Researcher: The target is a DUF2288 domain-containing protein from Gammaproteobacteria.

Target sequence: MEEALSLRDRLNLETARIGWHELERYFAGGKVIHVDAALDLVEVATTIAEDNTHRLQQWLHAKQVAQLRDETAIGWANHHPDNLWAVVVAPWVLVQERLSP

Starting nanobody, numbered sequentially along the chain: QVQLQESGGGLVQPGGSLRLSCAASGFTFSSDKMYWVRQAPEKGLEWVSTILSNGNTTYYADSVKGRFTVSRDNAKNTLYLQMNSLKPEDAAQYYCAKGLWILDGHGFDYRGQGTQVTVSS

Modeller: All structures and mutation effects here come from computational prediction, not measurement.

Researcher: If Gly107Pro in the binder's CDR3 were adopted, would it be worth keeping for binding?

Modeller: Not especially; predicted binding barely changes. Gly107 has no stable contact, whereas proline rests against target Trp92. However, binder Trp47 loses its hydrogen bond to target Ala28 and its packing on target Gly29, which may offset the gain. The starting design remains the parent, the best so far, on which the next mutations are made.

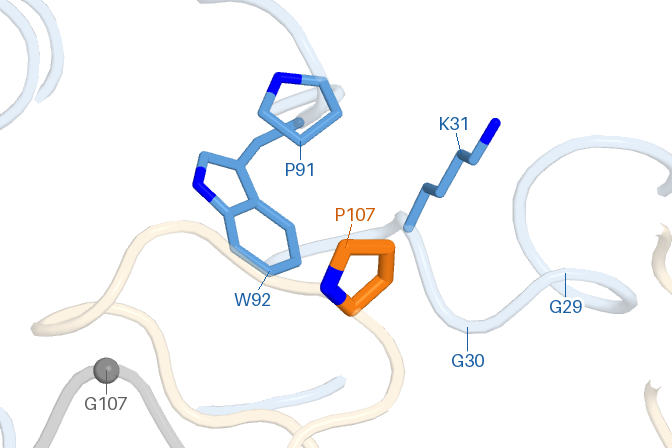
Gly107Pro near target Pro91 and Trp92, with the old residue gray, the new one orange and target residues blue. Each close-up shows one of several predicted models, with close polar atoms joined by dashes; the discussion ignores those that don't recur across predictions.

Researcher: Tell me plainly whether Leu52Tyr with Tyr59Ile, both in CDR2, helps or harms binding.

Modeller: It harms predicted binding severely. In the parent, Leu52 lies against target Phe27 and Asp70, while Tyr59 covers target Glu24, Phe27 and Ala28 and hydrogen-bonds to Glu24. The variant has no reliable pose. Crowding at 52 or losing the ring at 59 could be responsible.

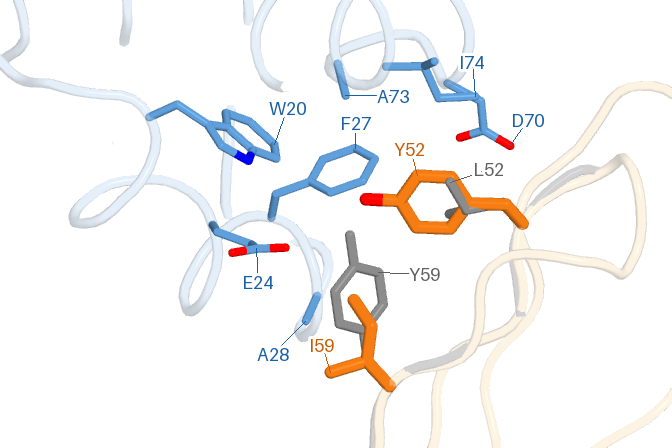
Leu52Tyr and Tyr59Ile with target Glu24, Phe27, Ala28 and Asp70.

Researcher: Weaker or stronger: the binder with Trp101Leu, Ile102Leu and Leu103Arg in CDR3?

Modeller: Much weaker, as modelled. Position 101 gains packing on target Trp92, but binder Leu100 loses it and Leu102 only grazes that ring, which isoleucine packs against. Arg103 gives up leucine's contacts with target Leu56 and Leu60. The loop seems to lose much of its hydrophobic grip.

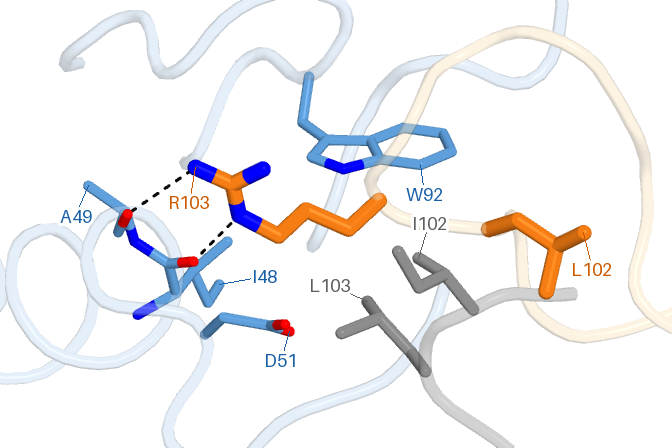
Ile102Leu and Leu103Arg with target Ile48, Asp51 and Trp92.

Researcher: Would Leu52Asn, Gly99Leu and Leu103Met together be worth keeping?

Modeller: No, predicted binding declines sharply, and the binder cannot be placed with confidence. Gly99 only brushes target Gln67, but Leu52 packs against target Phe27 and Asp70, and Leu103 against target Leu56 and Leu60. Polar asparagine may suit Phe27 poorly, though any of the three mutations could contribute.

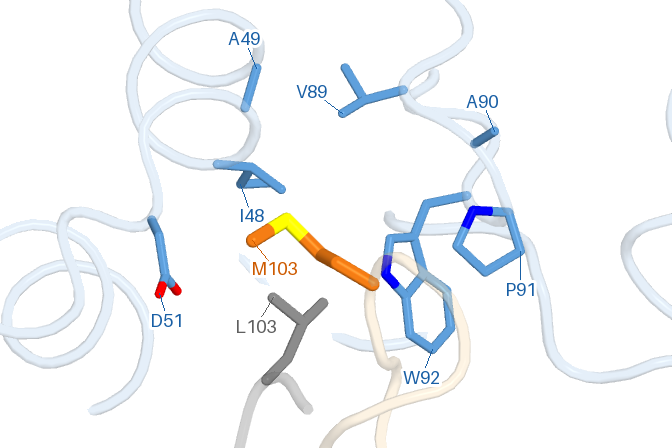
Leu103Met with target Ile48, Pro91 and Trp92.

Researcher: Does combining Leu52Lys, Leu100Gly and Gly105Lys help or harm?

Modeller: It does great harm in the prediction, leaving no dependable pose. Glycine removes the Leu100 side chain that meets target Gln67 and Trp92, and Lys52 puts a charge where leucine meets target Phe27. Either could be costly; Gly105 has no stable contact to lose.

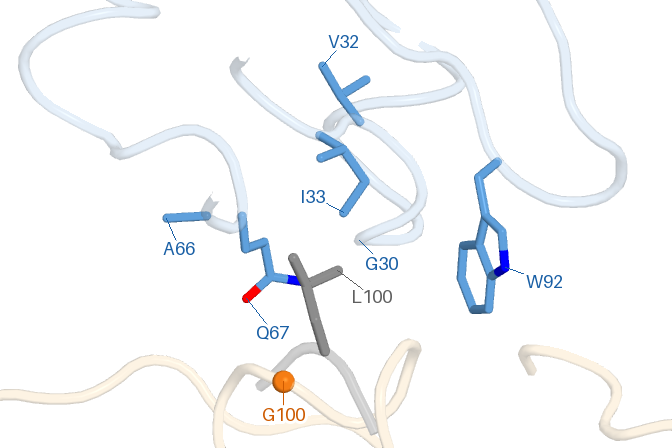
Leu100Gly with target Ile33, Gln67 and Trp92.

Researcher: Is the binder weaker or stronger with Ser53Lys, Trp101Asp and Phe108Tyr?

Modeller: Stronger, by prediction, and this design becomes the parent. Lys53 keeps the backbone hydrogen bond to target Asp70, trades serine's side-chain bond for packing, and forms a salt bridge with target Glu71. Unlike phenylalanine, Tyr108 engages target Gly29, packing there and hydrogen-bonding to its backbone. Asp101 merely skims target Trp92.

Elsewhere, binder Leu100 swaps packing for a backbone hydrogen bond to target Gln67, and binder Tyr59 loses its bond to target Glu24. The new polar contacts plausibly explain the gain, but no single mutation can take the credit.

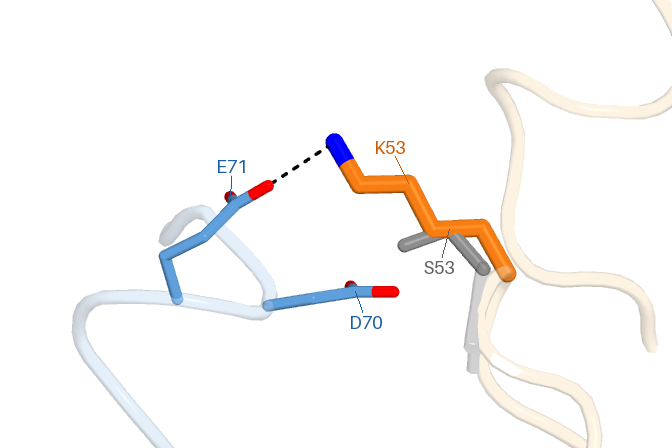
Ser53Lys with target Asp70 and Glu71.

Researcher: If Lys53Ser, Ile102Leu and Leu103Arg were adopted, would they be worth keeping?

Modeller: No, computed binding declines. Ser53 regains its side-chain bond to target Asp70 but forfeits the Glu71 salt bridge. Leu102 shifts from target Ala66 and Gln67 toward Leu56 and Leu60, which Arg103 vacates. Both the lost charge pair and the arginine beside a nonpolar patch are plausible costs.

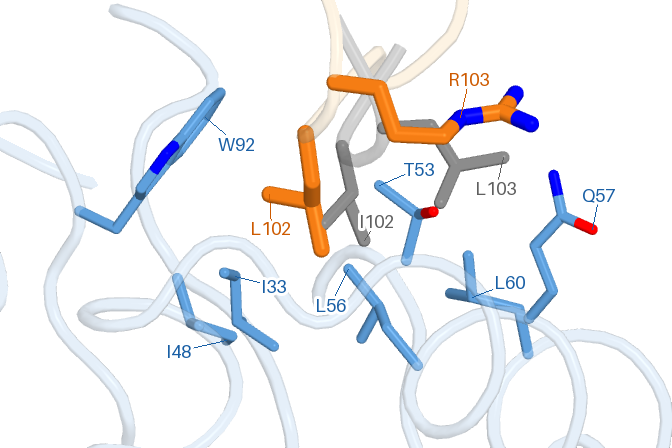
Ile102Leu and Leu103Arg with target Ile33, Leu56, Leu60 and Trp92.

Researcher: Plainly, do Leu52His and Gly107Asn help or harm?

Modeller: They harm modelled binding badly, and no trustworthy pose emerges. The parent's Leu52 fits against target Phe27, Asp70 and Ile74, while Gly107 hardly reaches target Lys31. A more polar ring may fit the leucine's site poorly, but its effect is not separated from that of Asn107.

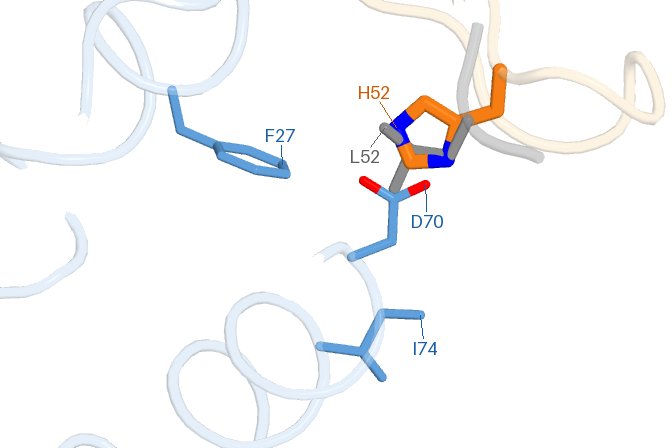
Leu52His with target Phe27, Asp70 and Ile74.

Researcher: Weaker or stronger with Lys33Tyr in CDR1 plus Leu52Lys?

Modeller: Far weaker in the prediction, with the placement uncertain. Binder Lys33 lies on target Phe27, hydrogen-bonds to the Leu68 backbone and pairs with Asp70. Tyrosine cannot supply that salt bridge, and Lys52 replaces a hydrophobic neighbour of target Phe27 and Ile74 with a charged one.

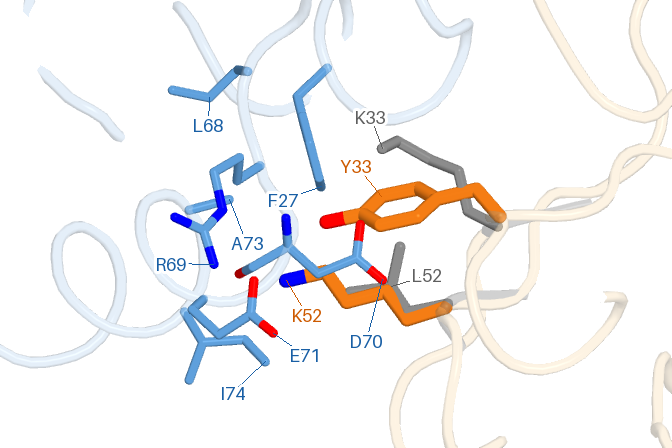
Lys33Tyr and Leu52Lys with target Phe27, Leu68, Asp70 and Ile74.

Researcher: Would Lys53Tyr with Gly107Pro be worth adopting?

Modeller: Yes, predicted binding improves, making this the parent. Tyr53 gives up the salt bridge but packs against target Asp70 and Glu71, keeping its backbone bond. Pro107 meets target Trp92, binder Lys33 regains packing on target Asp70, and binder Tyr59 recovers its bond to target Glu24. Proline alone makes little difference in the starting design, which points toward the tyrosine, although the background differs.

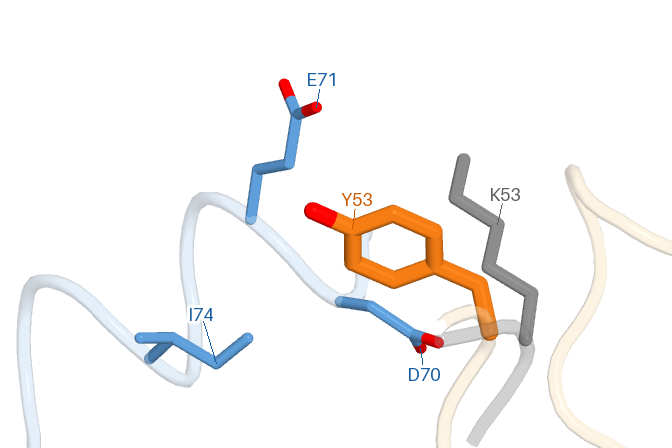
Lys53Tyr with target Asp70, Glu71 and Ile74.

Researcher: Does Gly105Leu in CDR3 help or harm?

Modeller: It harms predicted binding. Glycine only brushes target Pro91 and Trp92, whereas leucine packs against target Leu56, so the contacts do not explain the decline. Perhaps the loop needs glycine's backbone freedom.

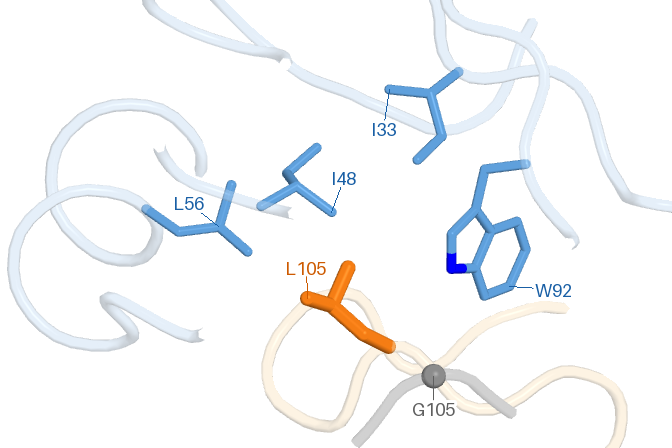
Gly105Leu with target Ile48, Leu56 and Trp92.

Researcher: Weaker or stronger: the binder with Lys33Arg and Thr50Lys?

Modeller: Much weaker, as computed. Arg33 keeps lysine's bonds to target Leu68 and Asp70 and adds one to Gln67, but leaves Phe27. In CDR2, Lys50 packs against target Phe27 and Ala28, bonding to the backbone of Phe27 where threonine bonds to that of Ala28. Binder Tyr53 loses its packing on target Glu71, and binder Tyr59 its bond to target Glu24, suggesting that the added bulk disturbs neighbouring contacts.

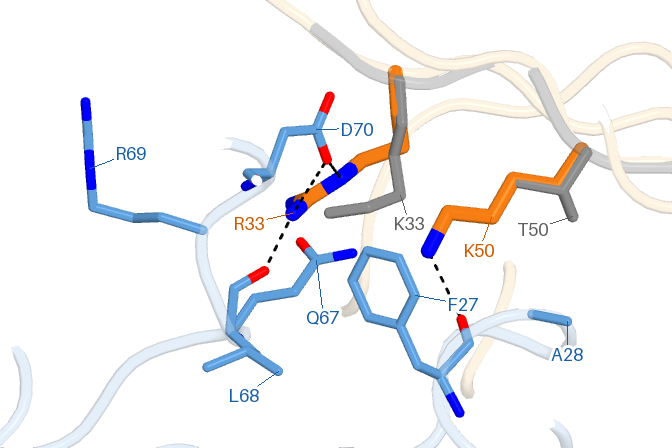
Lys33Arg and Thr50Lys with target Phe27, Ala28, Gln67 and Asp70.

Researcher: Would Lys33Arg alone be worth keeping?

Modeller: Yes, modelled binding improves, and this becomes the parent. Arginine preserves lysine's contacts with target Phe27, Leu68 and Asp70, and the longer side chain also lies against Gln67. Binder Ile102 gains a backbone hydrogen bond to target Trp92, though binder Leu103 leaves target Leu60. Extra reach with the same charge seems useful. The comparison also identifies Thr50Lys as the damaging mutation in the previous design, at least alongside Arg33.

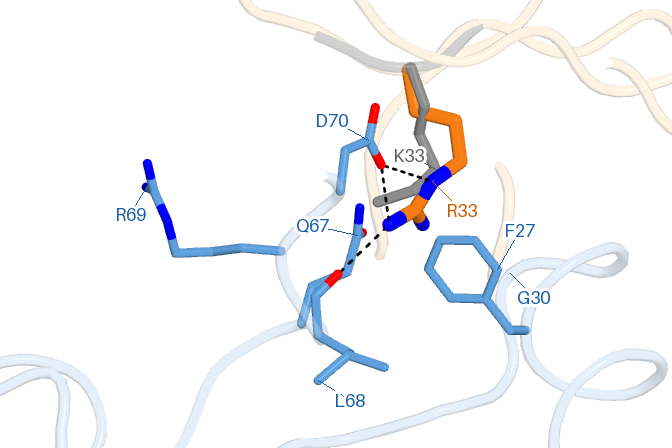
Lys33Arg with target Phe27, Gln67, Leu68 and Asp70.

Researcher: Tell me whether Tyr53Ser helps or harms.

Modeller: It harms predicted binding. Serine adds a side-chain hydrogen bond to target Asp70 but loses the ring's packing on Asp70 and Glu71. The bonds from binder Tyr59 to target Glu24 and from binder Ile102 to target Trp92 also disappear, though binder Leu103 regains target Leu60. Broad coverage appears to count for more here than serine's extra bond.

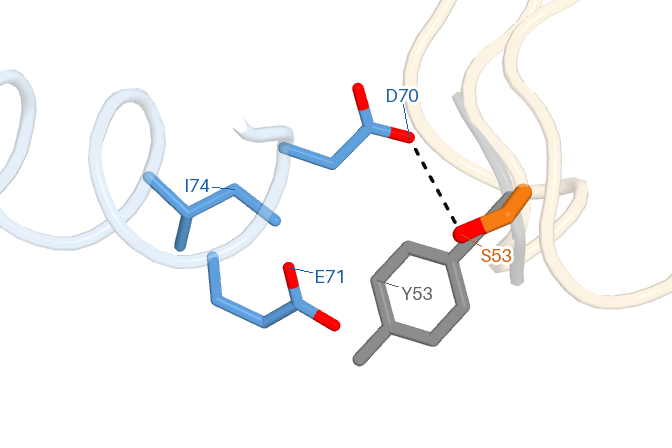
Tyr53Ser with target Asp70, Glu71 and Ile74.

Researcher: Weaker or stronger with Arg33Trp, Thr50Val and Leu103Asn?

Modeller: Far weaker, by prediction, without a credible pose. Tryptophan lacks the charge that pairs with target Asp70, valine lacks the hydroxyl that bonds to target Ala28, and asparagine replaces the leucine lying against target Thr53 and Leu56. Their individual costs cannot be separated.

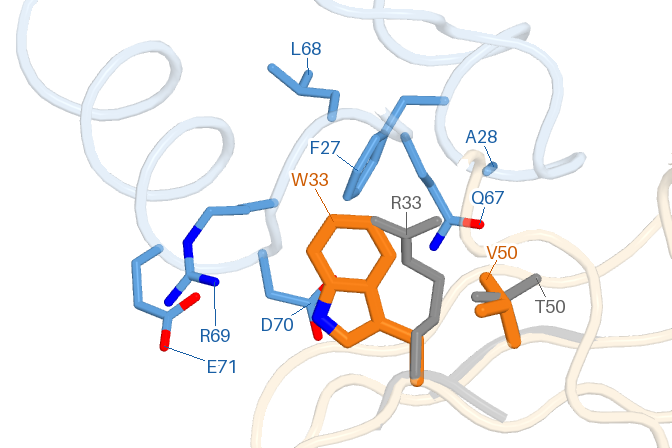
Arg33Trp and Thr50Val with target Phe27, Ala28, Leu68 and Asp70.

Researcher: If His106Met in CDR3 were adopted, would it be worth keeping?

Modeller: Not especially; computed binding is about the same, so the parent stays. Both side chains only graze target Trp92, which suggests a peripheral position. Binder Arg33 loses its packing on target Gln67 with little apparent consequence.

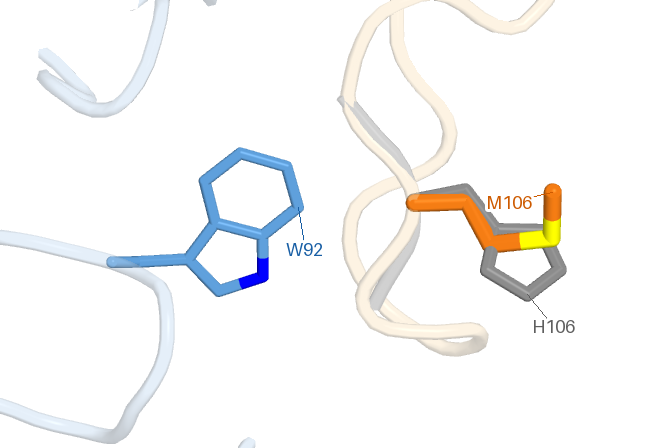
His106Met with target Trp92.

Researcher: Do Tyr35Phe in CDR1 and Gly99Ala in CDR3 help or harm?

Modeller: Together they harm predicted binding. Phe35 keeps tyrosine's contact with target Gly30 and adds Gly29, while position 99 has no stable contact either way. Binder Arg33 trades packing on target Gln67 and Asp70 for a hydrogen bond to Gln67, and binder Leu100 also loses its packing there. These losses may outweigh the new contacts of binder Ile102 and Leu103 with target Leu60.

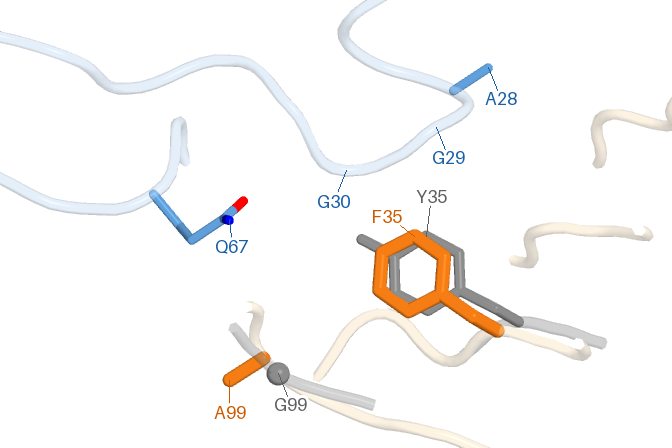
Tyr35Phe and Gly99Ala with target Gly29, Gly30 and Gln67.

Researcher: Which design is best overall?

Modeller: The one carrying Lys33Arg, Ser53Tyr, Trp101Asp, Gly107Pro and Phe108Tyr. It is predicted to bind far better than the start, with a confidently modelled interface.

Final sequence: QVQLQESGGGLVQPGGSLRLSCAASGFTFSSDRMYWVRQAPEKGLEWVSTILYNGNTTYYADSVKGRFTVSRDNAKNTLYLQMNSLKPEDAAQYYCAKGLDILDGHPYDYRGQGTQVTVSS

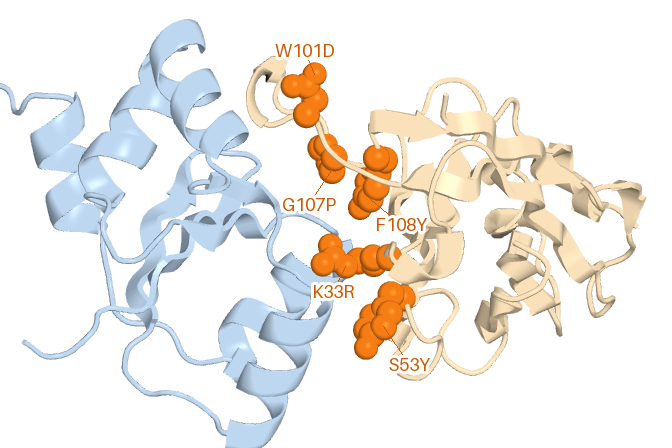
The final complex, with the target pale blue, the binder pale orange and side chains that differ from the start as orange spheres.

Researcher: What does this target want from a binder?

Modeller: The predictions favor a positive charge at binder position 33 to pair with target Asp70, with arginine ahead of lysine. They favor tyrosine over serine at binder position 53, covering target Asp70 and Glu71. Around target Phe27, the binder supplies nonpolar Leu52 and aromatic Tyr59, while its Trp47, Thr50 and Tyr108 hydrogen-bond to the target backbone at Ala28 and Gly29. In CDR3, hydrophobic Leu100, Ile102, Leu103 and Pro107 cover the patch around target Trp92 and Leu56.

The predictions disfavor lysine at binder position 50, leucine in place of Gly105, and Tyr35Phe paired with Gly99Ala. Every design replacing binder Leu52 or Leu103 also fares worse, although always with other mutations present. A new contact alone is no guarantee of better predicted binding, so judge each mutation by what happens across the whole interface.